The starting design is an antibody Fv modelled against a DUF1573 domain-containing protein from Bacteroidota, on a patch of strands and neighbouring loops.

Target sequence: MKYIFTAAAIALSTTFAFGQDANSPQITFNQETIDYGVIKKASNGEREFIFKNTGKEPLIITNCVGSCGCTVPIWPKTPIAPGEKASIKVKYDTQRIGNFQKTVTVTSNAAAPTKVLTIKGNVEDVPAQPTTPVNTAGASKVSK

Starting design: VH: QITLKESGPTLVKPTQTLTLTCTVSGFSLTSYEVHWIRQPPGKALEWLGVIYVDDNTNYNAAFMSRLTITKDNSKNQVVLTMNNMDPVDTATYYCARMNDIGTGLAYWGQGTLVTVSS VL: DIQMTQSPSSLSASVGDRVTITCKASQDVARYVAWYQQKPGKAPKLLIYDSSKRATGVPDRFSGSGYGTDFTFTISSLQPEDIATYFCQQYRKDPYTFGQGTKLEIK

Folding the sequences together gives this model.
């Protein structure tokens, strides 16, 4: 007798979850992949994924999960209005030397409830290459 | 070469319906949203609305009761329809596209002046 | 709607002068502000996006700054070809809204 309501809840959730349409919130990212390029060890690992609620209902991000502890997402906790832009900040642990490719899984009340964002790059333990003499020669030619 | 071009009537009588077509080239309407903006003579620009890649739209509330934006991806055309035109709707109408990262209206049509008078 | 209040409405300056135009948003728009140049009979041209980033091909005498509600657009050394009307615009929240414009003239 205690299990009868469970069957009704399952039937309701499957029907209504997939019946949502153009009136649902929608999450649209400008970029779903960010390439850090070649960066120094311990440099700023924070990047932003800009998105817009392109639907007609308030968008709520319920969770963001990095593919490793080295990838930490921070997301808006309040509803995002229709037509509003916001961002998910992602911080990569740039103490980790080498090539990386990591993901952030974004869960929301949008019609497509799961989005996967990607960060990639290469962390090196050496500085970027120095400025070439061309910059110095060009500057001295222009002025005096 | 990314281009947008507005076409349609330049003179419309009060109460009539305006239909403008934006023809795009150098990008796909399956990949980029298109915005409509107007500018009354000597006044600020007014955003009218947007059509997204999935055909969903968002309209400025001031116009949404008489504004419809549609598109045909295969024809590279976005269509603005505005009902019940009034002399205050006299303006240059533009279609525009954001830059590749979706920040700033980087590409504009040349605009078309629509005059609403008897 | 987010109102963008632009100041001044007109400005006269000499070639070589530093020109500054300000824009105030009625609500927080973060960095989502663009600046446009418009010459008579022409469509607006994007100069600055994301408050401070120059669009492709825009000379480095044009710059922008600000975050939240207060924004500044600067021409570091005015050139004769810079005669135009300049607009700010927010794109954080629909509807996108524009400042009323600043008409810049050479004196």
């Amino acid at each position: 007798m205690k299990y009868i309501f469970t069957a009704a809840a399952i039937a309701l959730s499957t029907t209504f979850a997939f019946g949502q349409d153009a009136n649902s919130p929608q999450i649209t990212f400008n970029q779903e992949t960010i390439d850090y390029g070649v960066i120094k060890k311990a440099s700023n690992g924070e990047r932003e994924f800009i998105f817009k609620n392109t639907g007609k209902e308030p968008l709520i991000i319920t969770n963001c999960v990095g593919s490793c502890g080295c990838t930490v997402p921070i997301w808006p906790k309040t509803p995002i209005a229709p037509g509003e832009k916001a961002s998910i900040k992602v911080k990569y642990d740039t103490q980790r030397i080498g090539n990386f490719q990591k993901t952030v899984t974004v869960t929301s009340n949008a019609a497509a409830p799961t989005k996967v964002l990607t960060i990639k790059g290469n962390v090196e333990d050496v500085p970027a290459q120095p400025t070439t003499p061309v910059n110095t020669a060009g500057a001295s030619k222009v002025s005096k | 070469q990314i281009t947008l071009k507005e076409s349609g009537p330049t003179l419309v009588k009060p109460t009539q319906t305006l239909t403008l077509t934006c023809t795009v080239s150098g990008f796909s309407l399956t990949s980029y949203e298109v915005h409509w903006i107007r500018q009354p003579p000597g006044k600020a620009l007014e955003w009218l609305g947007v059509i997204y890649v999935d055909d969903n739209t968002n309209y400025n509330a001031a116009f949404m009761s008489r504004l419809t934006i549609t598109k045909d991806n295969s024809k590279n055309q976005v269509v603005l329809t505005m009902n019940n035109m009034d002399p205050v709707d006299t303006a240059t109408y533009y279609c525009a596209r954001m830059n590749d990262i979706g920040t700033g209206l980087a590409y504009w049509g040349q605009g078309t002046l629509v005059t609403v008078s008897s | 709607d987010i109102q963008m209040t632009q100041s001044p409405s007109s400005l006269s300056a000499s070639v070589g002068d530093r020109v500054t135009i300000t824009c105030k948003a009625s609500q927080d728009v973060a960095r989502y502000v663009a600046w446009y140049q418009q010459k008579p009979g022409k469509a607006p041209k994007l100069l600055i996006y994301d408050s401070s980033k120059r669009a492709t091909g825009v000379p480095d005498r044009f710059s922008g700054s600000g975050y939240g509600t207060d924004f500044t657009f600067t021409i570091s050394s005015l050139q004769p070809e810079d005669i135009a009307t300049y607009f700010c615009q927010q794109y954080r929240k629909d509807p996108y809204t524009f400042g009323q414009g600043t008409k810049l003239e050479i004196k």

All structures and outcomes described here are computed from predicted interfaces rather than measured. Antibody residues are marked HC (heavy chain) or LC (light chain), unmarked residues belong to the target, and numbering is sequential along each chain.

The Fv gathers around two target lysines. Lys52 forms a salt bridge with LC Asp94 and hydrogen bonds with HC Tyr52 and LC Tyr96. Lys85 lies against LC Tyr32 and LC Tyr91 and bonds to the backbones of HC Gly102 and LC Arg92. Elsewhere, LC Arg31 pairs with Glu48, CDR-H2 meets Thr54 and Lys56, and CDR-H3 reaches Asn30. Each candidate is compared with the reference, the best design up to that point.

## Candidate 1: LC Y32V

The mutation LC Y32V gives a large predicted loss. In the reference, this CDR-L1 tyrosine rests against Ile50 and Lys85. Valine is hydrophobic but probably too short to cover that surface, although the candidate cannot be placed reliably enough to read its contacts.

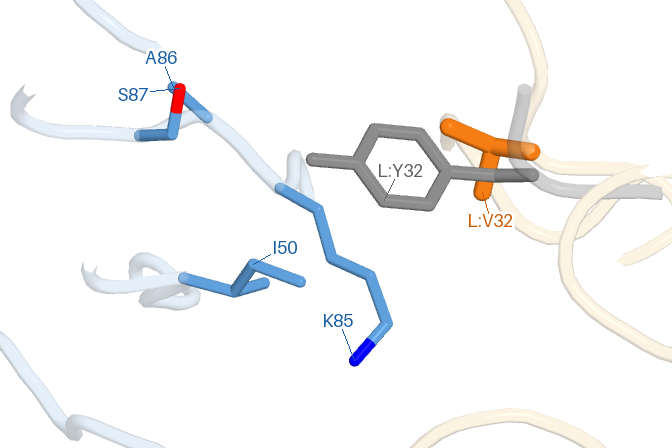
LC Y32V laid onto the earlier pose, with the old side chain in gray, the new in orange, and target Ile50, Lys85, Ala86 and Ser87 in blue. The close-ups each come from a single predicted structure, whose polar contacts are dashed; the description keeps to bonds found in a majority of the models.

## Candidate 2: HC T57S/LC Y32A

HC T57S/LC Y32A ranks far lower than the starting design, and its pose is uncertain. HC Thr57 bonds to Lys56 through its backbone, which serine could also do, whereas alanine removes the ring that covers Ile50 and Lys85. The light-chain mutation is the likelier cause, but the pair does not isolate it.

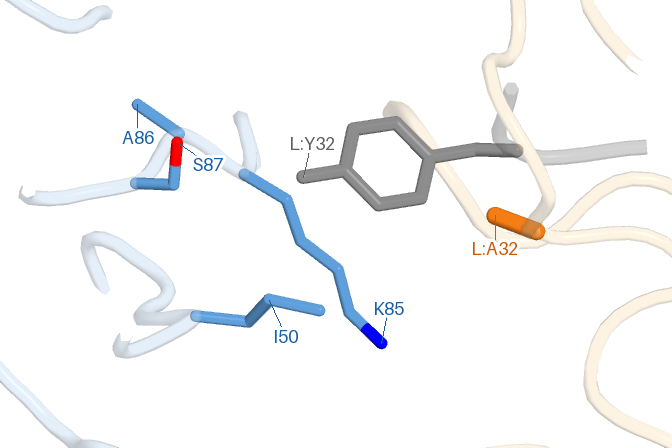
LC Y32A beside target Ile50, Lys85, Ala86 and Ser87.

## Candidate 3: HC N58S/LC D94E

With HC N58S/LC D94E, predicted binding is sharply reduced. HC Asn58 only grazes Lys56 and Gly83, while LC Asp94 both pairs with Lys52 and shares a backbone hydrogen bond with Gly83. Glutamate keeps the charge, but its extra length may not suit that geometry. No dependable pose emerges to test this, and the starting design remains the reference.

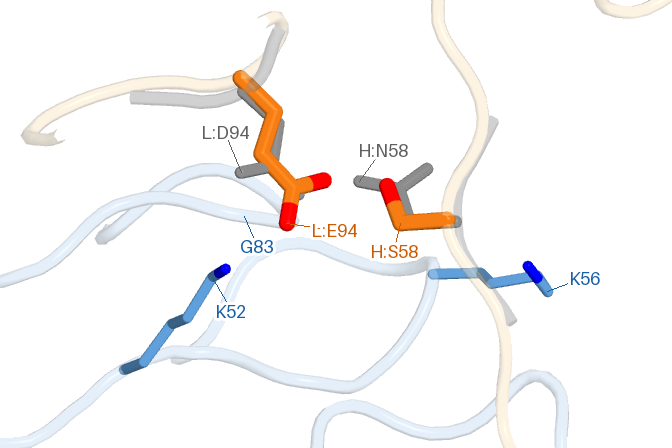
LC D94E and HC N58S superimposed on the earlier pose, near target Lys52, Lys56 and Gly83.

## Candidate 4: LC R92K

LC R92K produces a large predicted gain and becomes the reference. The arginine in CDR-L3 engages the target only backbone to backbone, at Lys85. Lysine keeps that link, bonds further to the Lys85 backbone, and lies along Glu84, forming a salt bridge with it. Since the charge is the same, the advantage plausibly comes from the fit of the slimmer side chain. The pose also shifts, altering some contacts elsewhere.

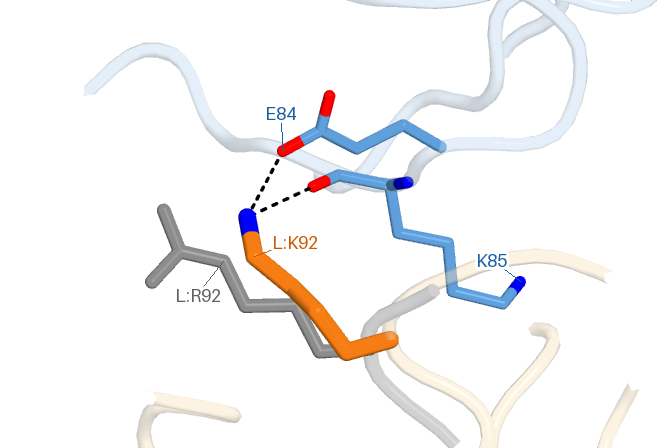
LC R92K with target Glu84 and Lys85.

## Candidate 5: HC D55G/T103P

HC D55G/T103P comes out far behind in the prediction. Both original residues are marginal to the interface, HC Asp55 near Gln20 and HC Thr103 near Ile50, so their contacts do not explain the result. Glycine may loosen CDR-H2 and proline may distort CDR-H3, but the candidate has no reliable placement to inspect.

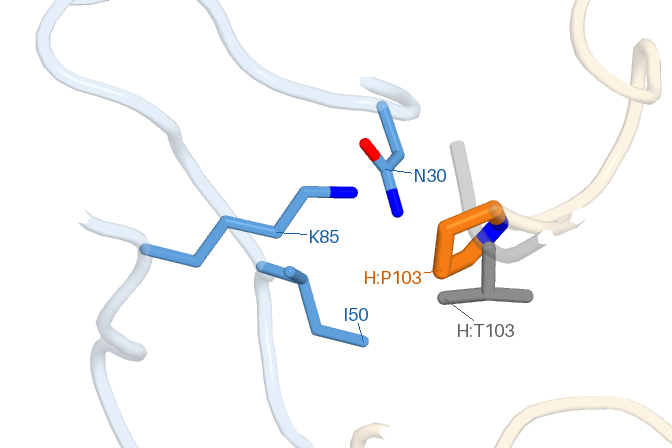
HC T103P near target Asn30, Ile50 and Lys85.

## Candidate 6: HC Y52F

The modelled interaction gets much weaker with HC Y52F. Phenylalanine still sits against Lys52 and Thr54, but lacks the hydroxyl that bonds to Lys52, and LC Lys92 also loses its packing against Glu84. The ring alone therefore seems insufficient at this CDR-H2 position, where a polar tip may help to seat the Fv beside the charged lysine.

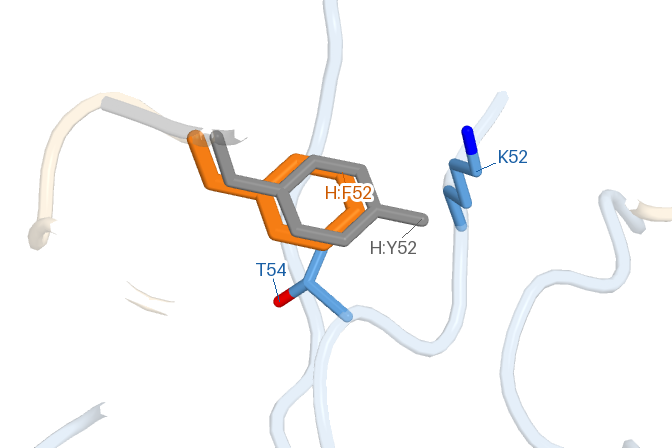
HC Y52F with target Lys52 and Thr54.

## Candidate 7: HC I101N/LC Y32M

Predicted binding is essentially unchanged by HC I101N/LC Y32M, and neither mutation is kept. HC Asn101 replaces packing against Gln31 with a hydrogen bond to it. LC Met32 maintains contact with Lys85 and extends to Ala86, while packing is lost between LC Tyr91 and Lys85 and between LC Lys92 and Glu84. A long, flexible side chain may replace the ring where valine and alanine cannot, though the two mutations could also offset each other.

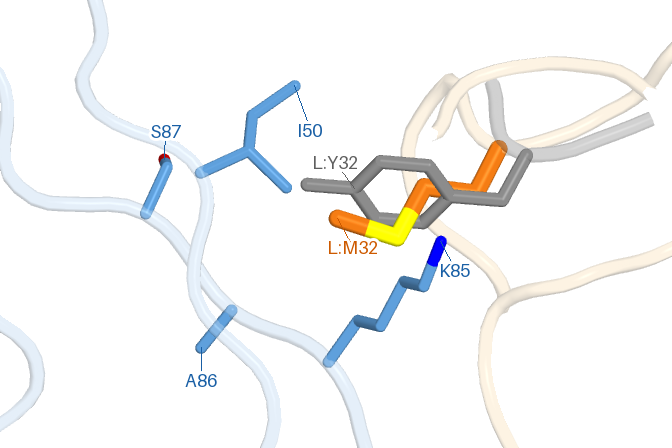
LC Y32M among target Ile50, Lys85, Ala86 and Ser87.

## Candidate 8: HC M98E/LC R31K

HC M98E/LC R31K ranks higher, and both mutations join LC R92K in the reference. In CDR-H3, a methionine that hardly reaches Lys85 becomes a glutamate that forms a salt bridge with it. LC Lys31 pairs with Glu48, which the arginine no longer holds in the shifted pose. HC Glu33 also gains a salt bridge to Lys52, and LC Tyr96 a hydrogen bond to Lys85. Better charge matching is a likely explanation, though the share of each mutation is unknown.

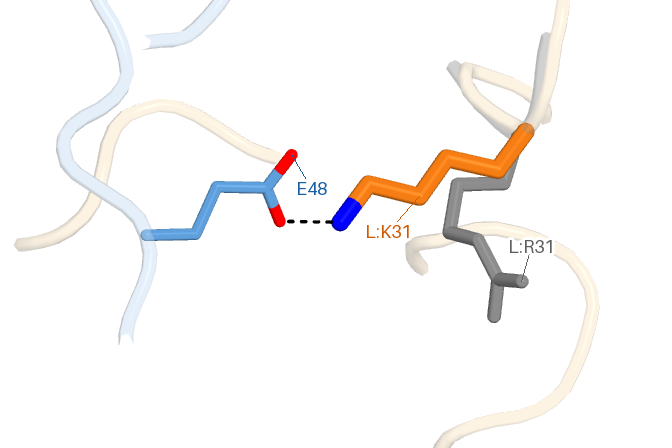
LC R31K beside target Glu48.

## Candidate 9: HC E98R/D100N

HC E98R/D100N brings a predicted loss. HC Arg98 gives up the salt bridge to Lys85 and instead rests on Asn30, bonding to its backbone, while HC position 100 stays peripheral. The bridge from HC Glu33 to Lys52 also disappears. New packing by HC Thr103 on Lys85 and LC Tyr32 on Ile50 apparently cannot make up for the missing charge pairs.

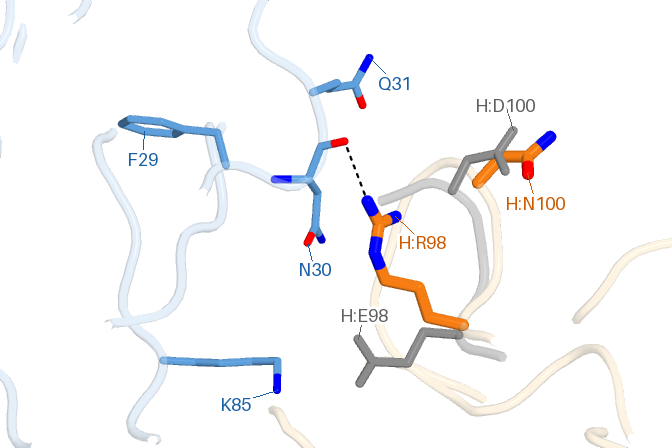
HC E98R/D100N with target Phe29, Asn30, Gln31 and Lys85.

## Candidate 10: HC Y52Q/G102H

Predicted binding is reduced for HC Y52Q/G102H. Glutamine stays against Thr54 but loses the tyrosine's packing on Lys52. Histidine preserves the backbone bond to Lys85 and adds contact with Asn30, and LC Tyr32 now meets Ile50. The missing ring may outweigh these additions. HC Tyr52 has no hydrogen bond to Lys52 in this reference, so its value probably goes beyond that bond.

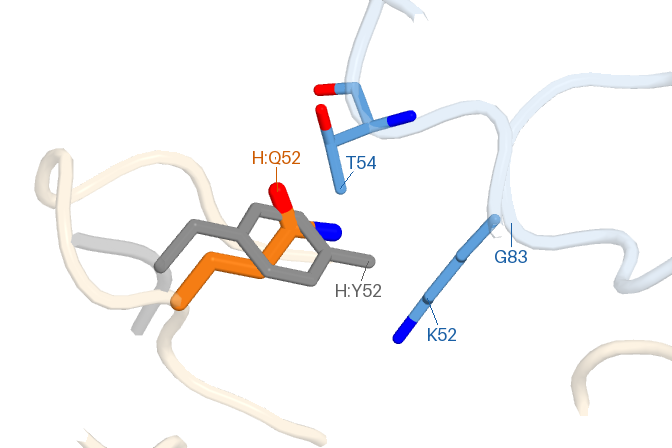
HC Y52Q near target Lys52, Thr54 and Gly83.

## Candidate 11: HC H35Q/LC D94F

A large predicted loss follows HC H35Q/LC D94F. Phenylalanine lies against Pro82 and Gly83, but the aspartate's salt bridge to Lys52 and backbone bond to Gly83 are gone. In CDR-H1, HC Gln35 loses only a glancing contact with Lys52. This suggests that hydrophobic packing is a poor substitute for the polar contacts of LC Asp94, although the heavy-chain mutation may contribute.

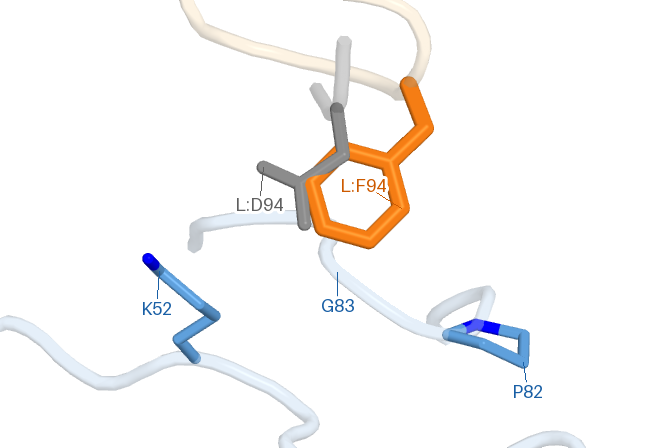
LC D94F with target Lys52, Pro82 and Gly83.

## Candidate 12: HC I101G/LC K92R

HC I101G/LC K92R comes out behind in the prediction. Glycine, like isoleucine, only skims Asn30, Gln31 and Ile50. The restored arginine forms a salt bridge with Glu84 and keeps the backbone pairing with Lys85, but lacks lysine's packing and additional hydrogen bond. Together with candidate 4, this implies that shape matters here as well as charge.

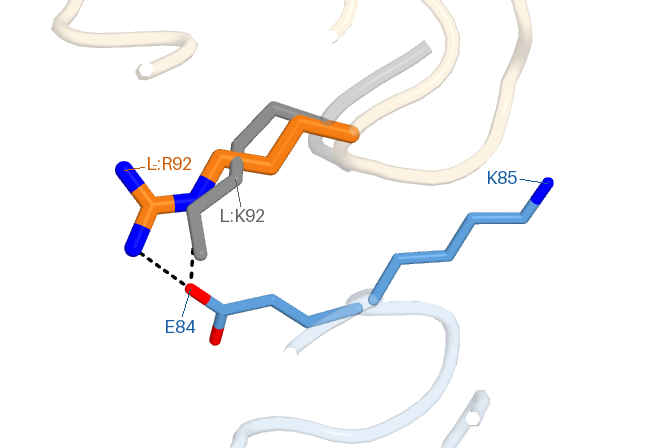
LC K92R beside target Glu84 and Lys85.

## Candidate 13: HC D54N/N58G

The modelled interaction gets stronger with HC D54N/N58G, and both mutations are carried forward. HC Asp54 has no persistent partner, whereas asparagine bonds to Thr54 at both backbone and side chain, plausibly because an amide can donate hydrogen bonds as well as accept them. HC Gly58 gives up faint contacts with Lys56 and Gly83, and HC Thr57 loses its backbone bond to Lys56. Whether the glycine helps the loop adjust or is simply tolerated remains unresolved.

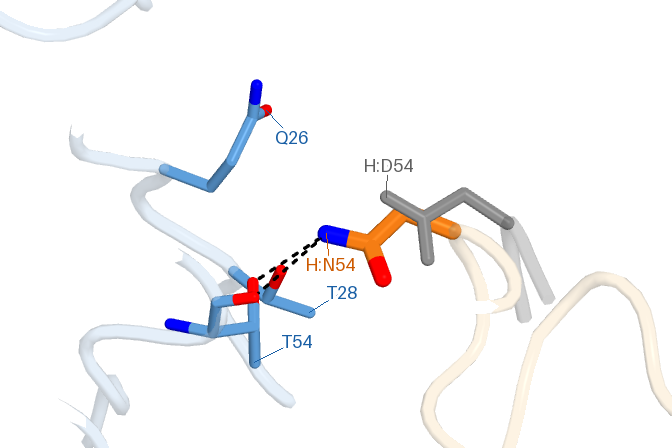
HC D54N with target Gln26, Thr28 and Thr54.

## Candidate 14: LC Y91K/Y96R

LC Y91K/Y96R ranks far below the new reference. LC Tyr96 hydrogen-bonds to both Lys52 and Lys85, and LC Tyr91 sits just within reach of Lys85. Putting positive side chains beside these lysines probably replaces attraction with repulsion, though the resulting complex is too uncertain to show it.

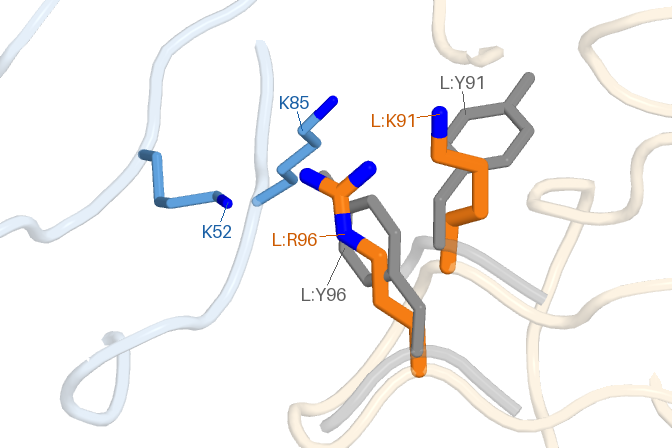
LC Y91K/Y96R laid onto the earlier pose, with target Lys52 and Lys85.

## Candidate 15: HC H35S/LC Y91Q

HC H35S/LC Y91Q reduces predicted binding. Little changes locally: serine loses the histidine's slight contact with Lys52, and glutamine remains as marginal to Lys85 as tyrosine is. However, LC Asp94 loses its bonds to Lys52 and Gly83. LC Tyr96 gains a bond to the Gly83 backbone, and LC Asp50 no longer crowds the like-charged Glu48, but these changes seem insufficient. One or both mutated residues may support the interface indirectly.

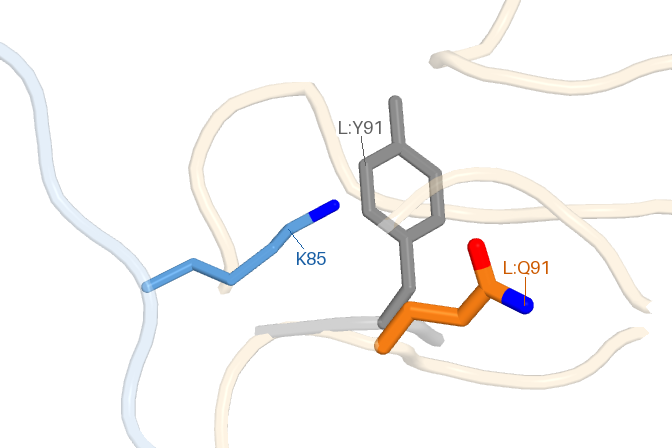
LC Y91Q next to target Lys85.

## Candidate 16: HC H35E/T103I

With HC H35E/T103I, the modelled interaction gets weaker. The glutamate finds no stable partner, although the histidine it replaces is near Lys52. HC Ile103 settles against Ile50, which threonine only brushes, and LC Tyr32 and LC Tyr91 gain packing on Ile50 and Lys85 respectively. Meanwhile HC Glu33 loses its bridge to Lys52, and LC Tyr96 its bond to Lys85. Polar contacts with the lysines again appear to outweigh extra packing.

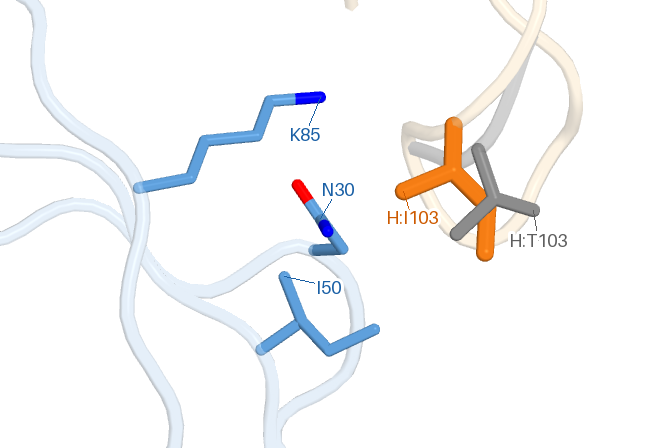
HC T103I near target Asn30, Ile50 and Lys85, with the old binder laid onto the new pose.

## Candidate 17: HC D100Y/I101T

HC D100Y/I101T falls far behind in the prediction. Both positions make only slight contact around Asn30 before and after mutation, which explains little. Next to them, HC Gly102 loses its backbone bond to Lys85, hinting at a change in the shape of CDR-H3. The loss comes despite new packing of LC Tyr91 on Lys85 and the separation of LC Asp50 from Glu48.

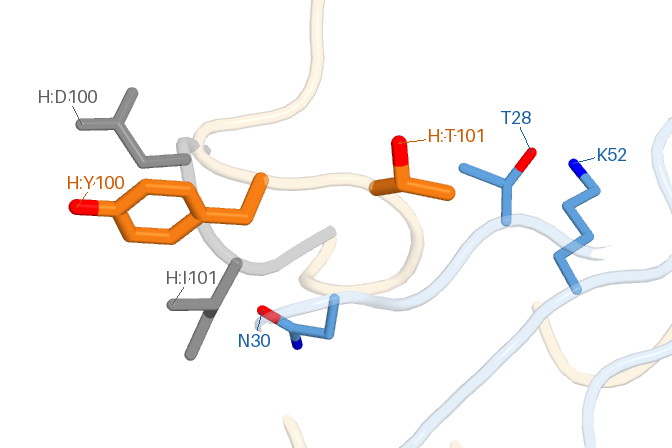
HC D100Y/I101T near target Thr28, Asn30 and Lys52, with the old binder superimposed on the new pose.

## The final design and what the target favours

The best design is candidate 13, which carries HC D54N/N58G/M98E and LC R31K/R92K. It ranks far higher than the starting design, and its interface is predicted with confidence.

Final design: VH: QITLKESGPTLVKPTQTLTLTCTVSGFSLTSYEVHWIRQPPGKALEWLGVIYVNDNTGYNAAFMSRLTITKDNSKNQVVLTMNNMDPVDTATYYCARENDIGTGLAYWGQGTLVTVSS VL: DIQMTQSPSSLSASVGDRVTITCKASQDVAKYVAWYQQKPGKAPKLLIYDSSKRATGVPDRFSGSGYGTDFTFTISSLQPEDIATYFCQQYKKDPYTFGQGTKLEIK

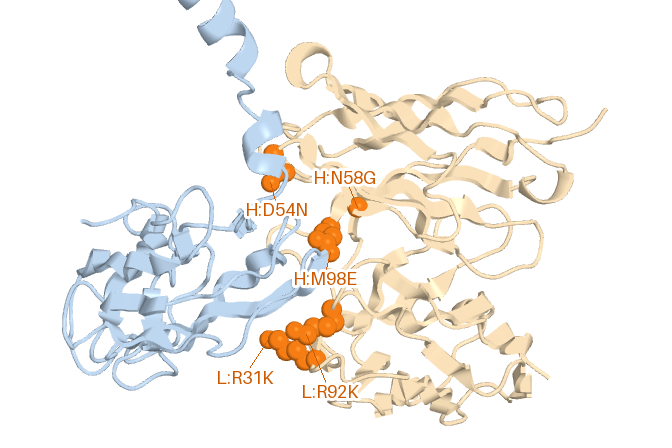
The whole final complex, with the target in pale blue, the binder in pale orange and side chains that differ from the start as orange spheres.

The predictions favour a binder that surrounds Lys52 and Lys85 with acids and hydrogen-bond acceptors. HC Glu33 and LC Asp94 pair with Lys52, HC Glu98 and the backbone of HC Gly102 hold Lys85, and LC Tyr96 spans both. The target's acids are met by lysines: LC Lys31 at Glu48 and, with the clearest evidence, LC Lys92 at Glu84, where LC Lys93 also packs. Around Thr54, the preferred arrangement has amides at HC positions 54 and 56 and a tyrosine, hydroxyl included, at HC position 52. LC position 32 appears to need a large side chain, either tyrosine or possibly methionine.

The predictions disfavour positive charge near the target lysines, small residues at LC position 32, replacement of LC Asp94, and packing gained at the expense of polar contacts. They also suggest caution at lightly contacting positions in and around CDR-H3, which may hold other residues in place. Many of these preferences rest on paired mutations and are less certain than those isolated at HC position 52 and LC positions 32 and 92.